Nanobody design against a Frankiaceae helix-turn-helix regulator

The target is a helix-turn-helix transcriptional regulator from Frankiaceae, or possibly one domain of it.

Target sequence: MTGVTGRLLSLGDVAALLVETSPTGTISRQTADAITRRKGFPDPVTRTAAGRLWDEEQVRAWIAEHRRPPEAPPDTGPLR

The binder is a nanobody, numbered sequentially along its chain rather than by an antibody scheme.

Starting design: EVQLVESGGGLVQAGGSLRLSCVASGIISDTNFLAWYRQPPGNERDWVATIRRSLEWYADSVKGRFTVSRDNAKNTLYLQMNSLEPEDTATYYCWDFNRRIWGQGTLVTVSS

In silico complex, binder last:
């Protein structure tokens, strides 16, 4: 376990991060909830009366591994 | 119309550090994907790192050594390169996904 240097994230905060990977710029809370329940998604570090909380660093690492950015076209010039 | 200009390249010893800059002549939206690529001599361009807002992605070969960042007020993308190895020798290019433009490149040479 790495030390926590950032914030704890609510489901809404996780949804906001997931939106950053989306071309449409939207992800519903229901969709975010489904994603947080997938095998391999980080476990919540704690629960409050308002819900589950996750470590920000762990969620960002999961996103970096599982939500790849688009690729630039190759710099090959005209048709080959 | 909008141009990307890389700078900060040069000759550095293995184990050293360099910081590359990519300055855009126009506003860079924070919703844009911005990336660094590199082209080693005689080889194809390889992906290095990508940033969008607060998310960063890295090629396995540079994870832990390179950090991509941006300063929206300066319309500038950065690449901090630490623990440089001879295999990092390449011309480094920035890429703007929204505008679909490349910069001119900046050469990094890492000597042993």
């Amino acid at each position: 376990m790495t030390g926590v240097t950032g914030r704890l994230l609510s489901l809404g905060d996780v949804a906001a991060l997931l939106v950053e990977t989306s071309p449409t710029g939207t992800i519903s809370r229901q969709t975010a909830d489904a994603i947080t329940r997938r095998k391999g998604f980080p476990d919540p570090v704690t629960r409050t009366a308002a819900g589950r909380l996750w470590d920000e660093e762990q969620v960002r690492a999961w996103i970096a591994e599982h939500r790849r950015p688009p690729e630039a076209p190759p710099d090959t010039g005209p048709l080959r | 119309e909008v141009q990307l200009v890389e700078s900060g390249g040069g000759l550095v010893q293995a184990g050293g550090s360099l910081r590359l800059s990519c300055v855009a002549s126009g506003i860079i939206s924070d919703t844009n994907f911005l990336a660094w690529y590199r082209q080693p001599p005689g080889n194809e361009r390889d992906w290095v790192a990508t940033i969008r807002r607060s998310l960063e992605w890295y090629a396995d070969s540079v994870k832990g050594r390179f950090t991509v960042s941006r300063d929206n007020a300066k319309n500038t993308l950065y690449l901090q390169m630490n623990s440089l190895e001879p295999e990092d020798t390449a011309t480094y290019y920035c890429w703007d996904f929204n505008r679909r433009i490349w910069g001119q490149g900046t050469l990094v040479t890492v000597s042993s």

The target site joins a helix and loop spanning Leu17 to Pro23, a helix bearing Arg60, Ile63 and Ala64, and a proline-rich loop from Arg67 onward. All structures and binding effects here are computed, with none measured in a laboratory. Each design adds one mutation to the working design, the best so far.

1. Q: Is the Glu56 to Arg design predicted to be the better binder? A: Yes, it is predicted better and becomes the working design. In the binder's CDR2 loop, Glu56 has no lasting target contact, and arginine only grazes the target's Ala64. The charge reversal may help, but the contacts do not explain the gain.

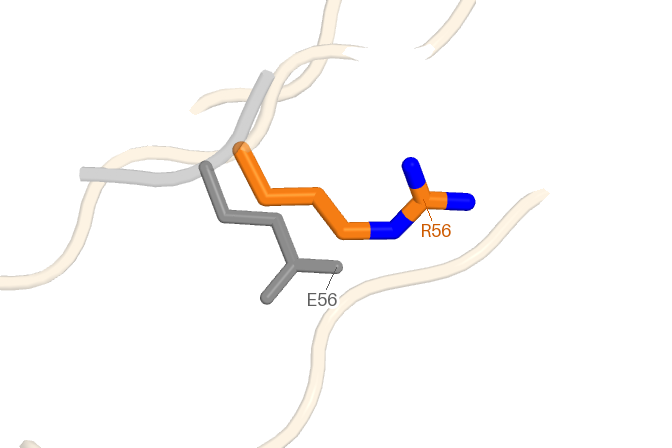
Glu56 to Arg, with the old side chain gray and the new one orange; target residues, blue in other close-ups, are too distant to draw here. These views use one predicted model apiece and draw its polar contacts as dashes; some don't hold up in repeat predictions, and the text doesn't count them.

2. Q: How does Phe33 to Asn fare against the working design? A: It fares far worse in the prediction. The binder's Phe33, in CDR1, rests against the target's Thr21, Ser22, Pro23, Pro69 and Pro70. With asparagine, no reliable binding pose emerges. A small polar amide is probably a poor substitute for an aromatic face among prolines.

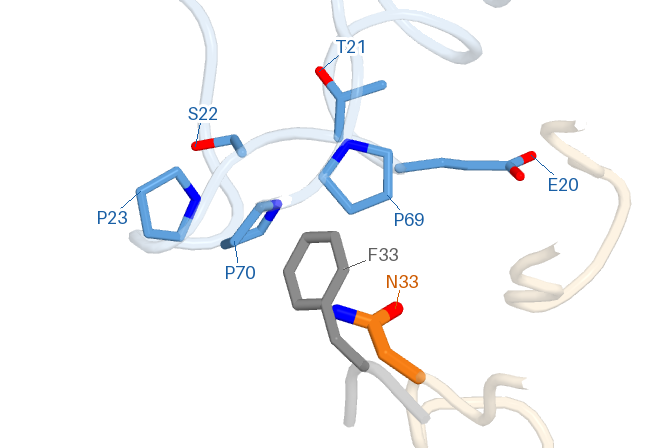
Phe33 to Asn, with target residues including Pro23, Pro69 and Pro70.

3. Q: Is predicted binding preserved with Leu55 to Tyr? A: No, it is greatly reduced. Leu55 in CDR2 lies against the target's Glu20, Thr21 and Ile63, and its backbone hydrogen-bonds to Glu20. The tyrosine design cannot be placed with confidence, perhaps because a rigid ring is too bulky between the target's helices.

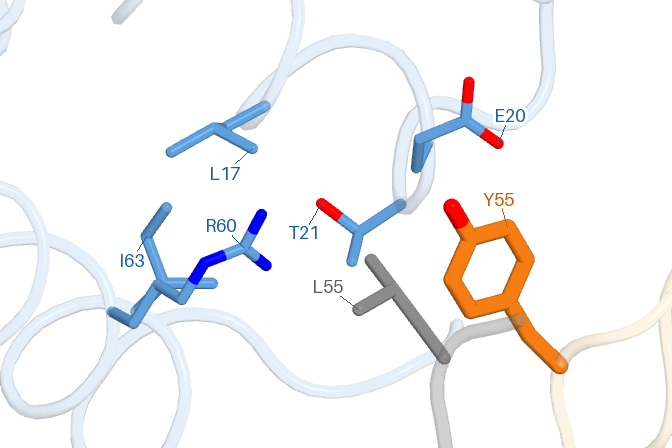
Leu55 to Tyr, with the target's Leu17, Glu20, Thr21, Arg60 and Ile63.

4. Q: Is Leu55 to Met predicted to bind better? A: Yes, and the mutation is carried forward. Methionine keeps the backbone bond to the target's Glu20 and the packing with Glu20 and Ile63, while trading Thr21 for Ala64. Elsewhere, the binder's Trp102 loses its hold on the target's Thr76. A flexible, unbranched hydrophobic chain seems to fit here better than leucine or tyrosine.

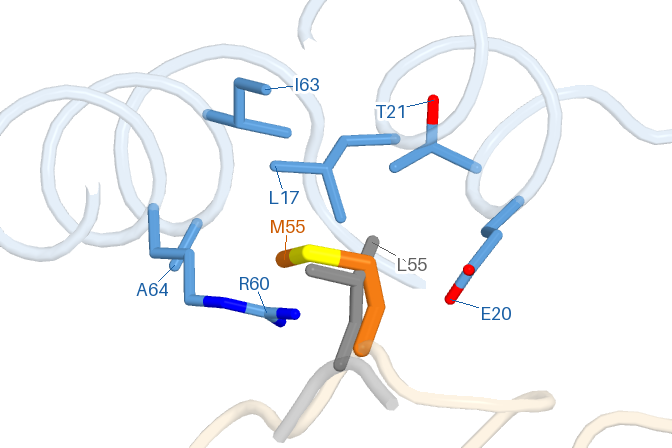
Leu55 to Met, with target residues including Glu20, Ile63 and Ala64.

5. Q: How does Trp57 to Val compare with the working design? A: It is predicted to fare much worse. Trp57 in CDR2 spans the target's Thr21, Ala64 and Pro69 and hydrogen-bonds to the backbone of Arg67. Valine has neither that reach nor a side-chain hydrogen-bond donor, which may be why its design has no dependable pose.

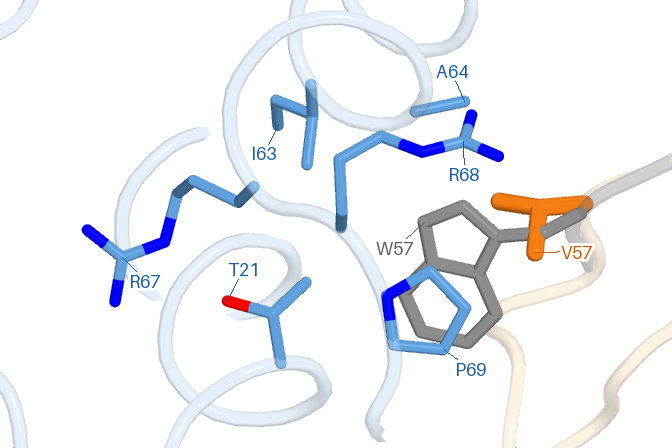
Trp57 to Val, laid onto the earlier design's pose, with target residues including Thr21, Ala64, Arg67 and Pro69.

6. Q: Does Ser54 to Thr preserve predicted binding? A: It preserves and improves it, so Thr54 joins Met55 and Arg56 in the working design. Both serine and threonine at this CDR2 position hydrogen-bond to the target's Glu20 and Arg60 through backbone and side chain. The unchanged contacts leave the gain unexplained, though threonine's methyl group might steady the hydroxyl.

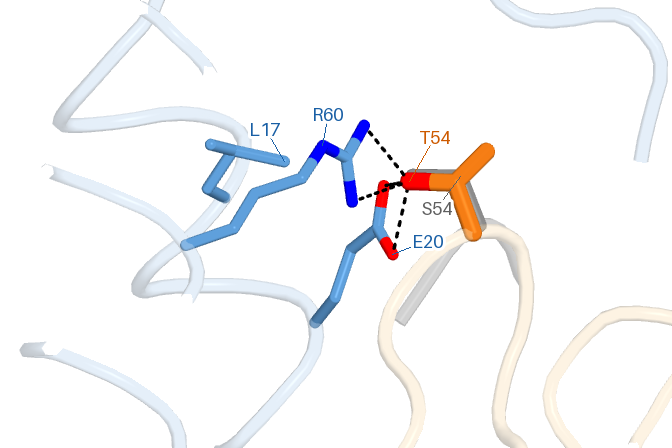
Ser54 to Thr, with the target's Leu17, Glu20 and Arg60.

7. Q: Is the Phe33 to Thr design the better predicted binder? A: No, it is predicted far worse. Phenylalanine packs against the target's Pro69 and Pro70, whereas threonine makes no consistent contact. The binder's Arg52 also loses its bond to the target's Val19 backbone, and Met55 parts from Leu17. Threonine appears too short to reach the prolines.

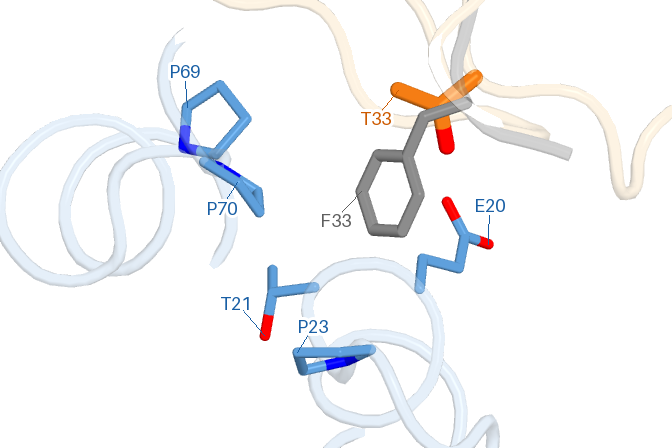
Phe33 to Thr, with target residues including Pro69 and Pro70.

8. Q: How does Phe33 to Trp fare against the target? A: It fares worse than the working design in the prediction. Tryptophan keeps the target's Pro69 and Pro70 and adds Thr21, but the binder again loses the Arg52 bond to Val19 and the Met55 contact with Leu17. Staying aromatic may limit the damage, while the larger ring may shift CDR2.

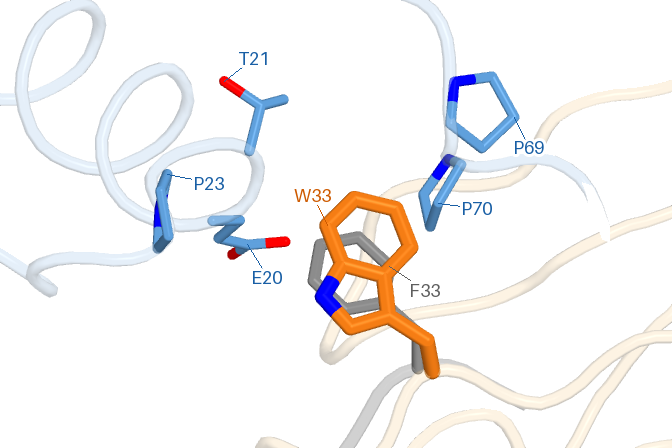
Phe33 to Trp, with target residues including Thr21, Pro69 and Pro70.

9. Q: Is computed binding maintained with Arg53 to Lys? A: Yes, it is essentially preserved, and the working design keeps Arg53. Either CDR2 side chain lies against the target's Glu20, and the binder's Phe33 picks up a contact with Pro23. Both are long and positive, which plausibly suits the neighboring acid.

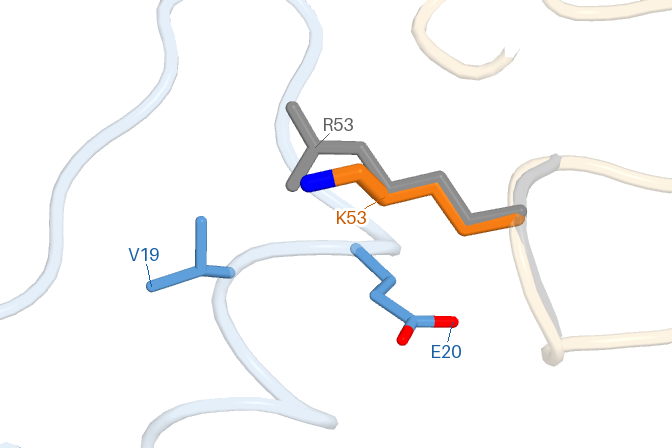
Arg53 to Lys, with the target's Val19 and Glu20.

10. Q: Is Arg99 to Asn predicted to improve binding? A: No, it is predicted comparable and is not adopted. Neither residue at this CDR3 position keeps in touch with the target, so the lost charge and length probably matter little.

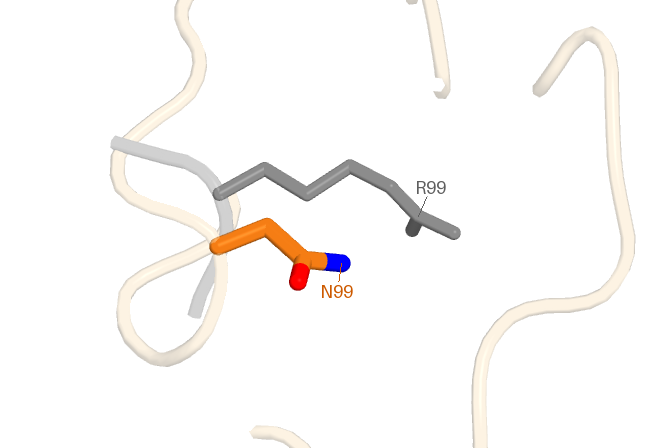
Arg99 to Asn, with no target residue near enough to draw.

11. Q: How does Phe33 to Leu measure up to the working design? A: It is predicted to fare far worse. Leucine still meets the target's Pro69 and Pro70, but the binder's Arg52 loses its bond to the Val19 backbone and its packing with Glu20. Taken with the other mutations here, this suggests that a flat ring of the right size matters beyond hydrophobicity alone.

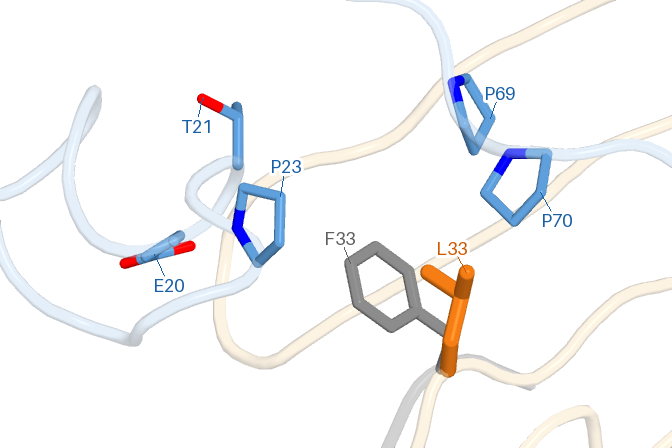
Phe33 to Leu, with target residues including Glu20, Pro69 and Pro70.

12. Q: Does predicted binding hold up with Arg52 to Tyr? A: No, it falls sharply. Arg52 in CDR2 hydrogen-bonds to the target backbone at Val19, Glu20 and Ser22 and leans on Glu20. The tyrosine design yields no trustworthy pose. Its stiff ring may crowd a spot into which arginine can bend.

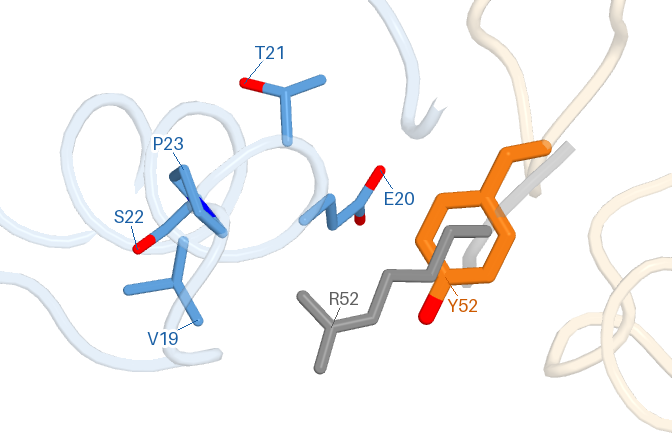
Arg52 to Tyr, with target residues including Val19, Glu20 and Ser22.

13. Q: Is the Trp95 to Phe design expected to bind better? A: No, it is predicted comparable, so Trp95 stays. Both rings at this CDR3 position cover the target's Ala72 and Pro73, suggesting that the smaller one suffices. In the binder's framework, Trp102 gains a hydrogen bond to the target's Thr76, while Tyr93 loses contact with Pro78.

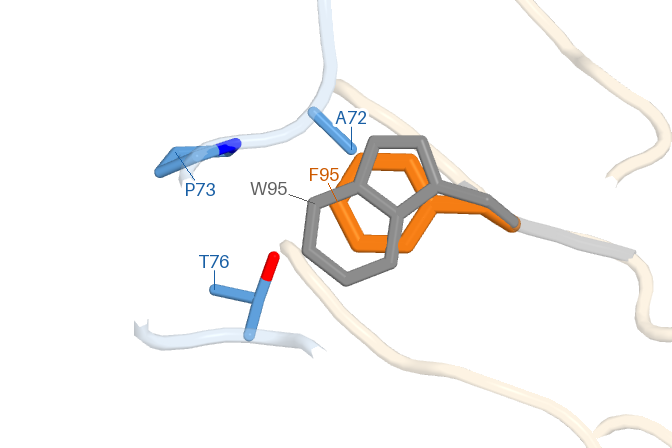
Trp95 to Phe, with the target's Ala72, Pro73 and Thr76.

14. Q: How does Arg53 to Asp fare beside the working design? A: It fares far worse in the prediction. The binder's arginine sits against the target's Glu20, and with aspartate the complex has no convincing pose. Since lysine is tolerated, repulsion between the two acids is a likely cause, although aspartate is also shorter.

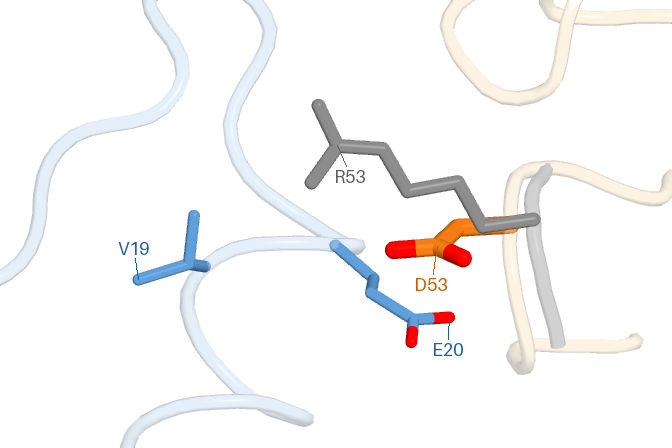
Arg53 to Asp, laid onto the earlier design's pose, with the target's Val19 and Glu20.

15. Q: Is predicted binding retained with Thr54 to Asp? A: No, it is much reduced. The binder's threonine bridges the target's Glu20 and Arg60 with hydrogen bonds, whereas the aspartate design has no reliable placement. A carboxylate could pair with Arg60, but it lacks the donor that serine and threonine offer and probably repels Glu20.

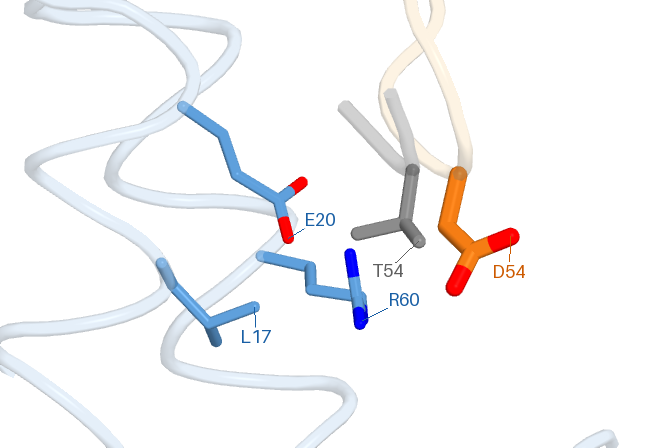
Thr54 to Asp, with the target's Leu17, Glu20 and Arg60.

16. Q: Is Arg52 to Ala the better binder in the prediction? A: No, it is comparable, and Arg52 is retained. Alanine gives up the bonds to the target backbone and only brushes Glu20. However, the binder's Arg53 gains a salt bridge and a backbone hydrogen bond with Glu20, and Met55 reaches the target's Arg60. These new contacts may offset the loss.

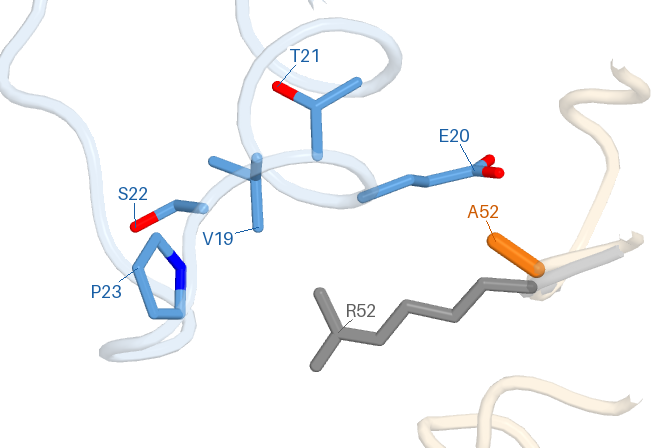
Arg52 to Ala, with target residues including Val19, Glu20 and Ser22.

17. Q: How does Arg52 to Thr fare against the working design? A: It is predicted to fare far worse. Threonine touches and hydrogen-bonds to the target's Glu20 but lacks arginine's backbone bonds. The binder's Arg53 gains a salt bridge to Glu20, Phe33 meets Thr21 and Arg45 meets Pro78, while Met55 loses Leu17. These contacts do not explain why alanine is tolerated and threonine is not; branching near the backbone may fit poorly.

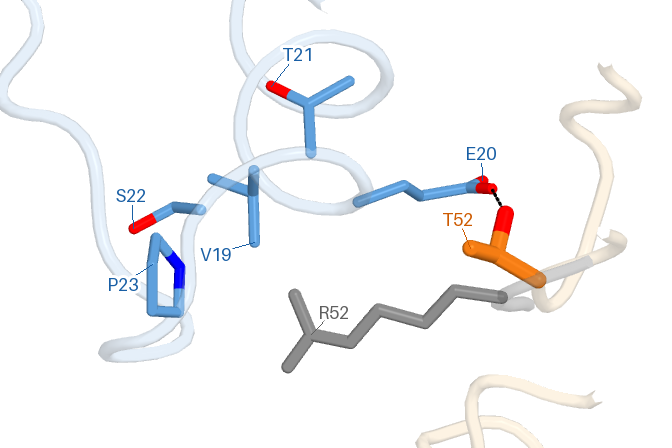
Arg52 to Thr, with target residues including Val19, Glu20 and Ser22.

18. Q: Is computed binding preserved with Phe97 to Asp? A: Yes, essentially, and the working design is unchanged. Phe97 in CDR3 rests on the target's Pro70 and Glu71. Aspartate keeps only Pro70, while the binder's Arg100 gains contact with Pro73. This ring appears far less important than that of Phe33.

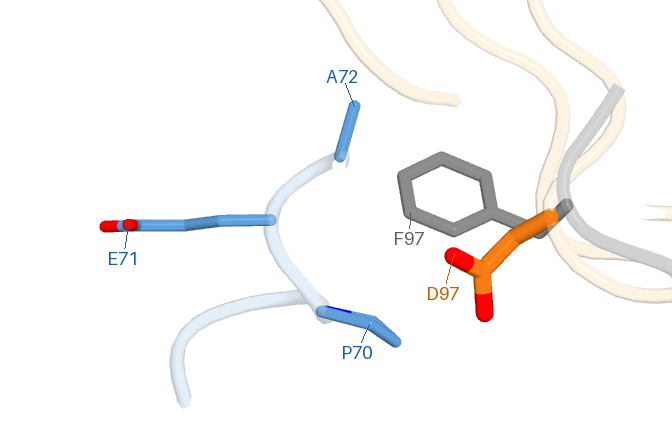
Phe97 to Asp, with the target's Pro70, Glu71 and Ala72.

The best design overall is design 6, which combines Glu56 to Arg, Leu55 to Met and Ser54 to Thr. It is predicted to bind far better than the starting design, with a confidently modelled interface.

Final design: EVQLVESGGGLVQAGGSLRLSCVASGIISDTNFLAWYRQPPGNERDWVATIRRTMRWYADSVKGRFTVSRDNAKNTLYLQMNSLEPEDTATYYCWDFNRRIWGQGTLVTVSS

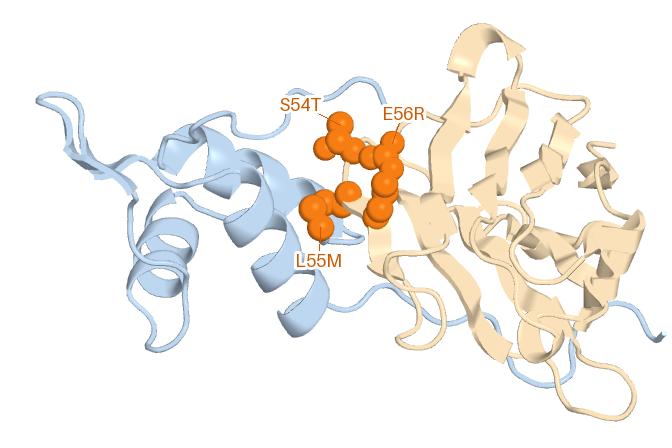
The whole final complex, with the target pale blue, the binder pale orange and the side chains that differ from the start as orange spheres.

What does this target want from a binder? The predictions favor a CDR2 fitted around the target's Glu20. That means a long, positive residue at binder position 53, a small hydroxyl residue at 54 (preferably threonine) to bridge Glu20 and Arg60, and flexible methionine at 55 against Leu17, Ile63 and Ala64. Arginine is favored over glutamate at 56, and position 52 accepts arginine or alanine.

For the target's proline-rich loop, the predictions favor aromatic faces: binder Phe33 on Pro69 and Pro70, and Trp57 on Pro69 with its bond to the Arg67 backbone. Binder Tyr37 and Trp102 also contact Ala72, though neither is varied here. Position 95 accepts tryptophan or phenylalanine, and 97 and 99 each tolerate a polar replacement.

The predictions argue against aspartate at binder position 53 or 54, tyrosine at 52 or 55, threonine at 52, valine at 57, and every tested replacement for Phe33.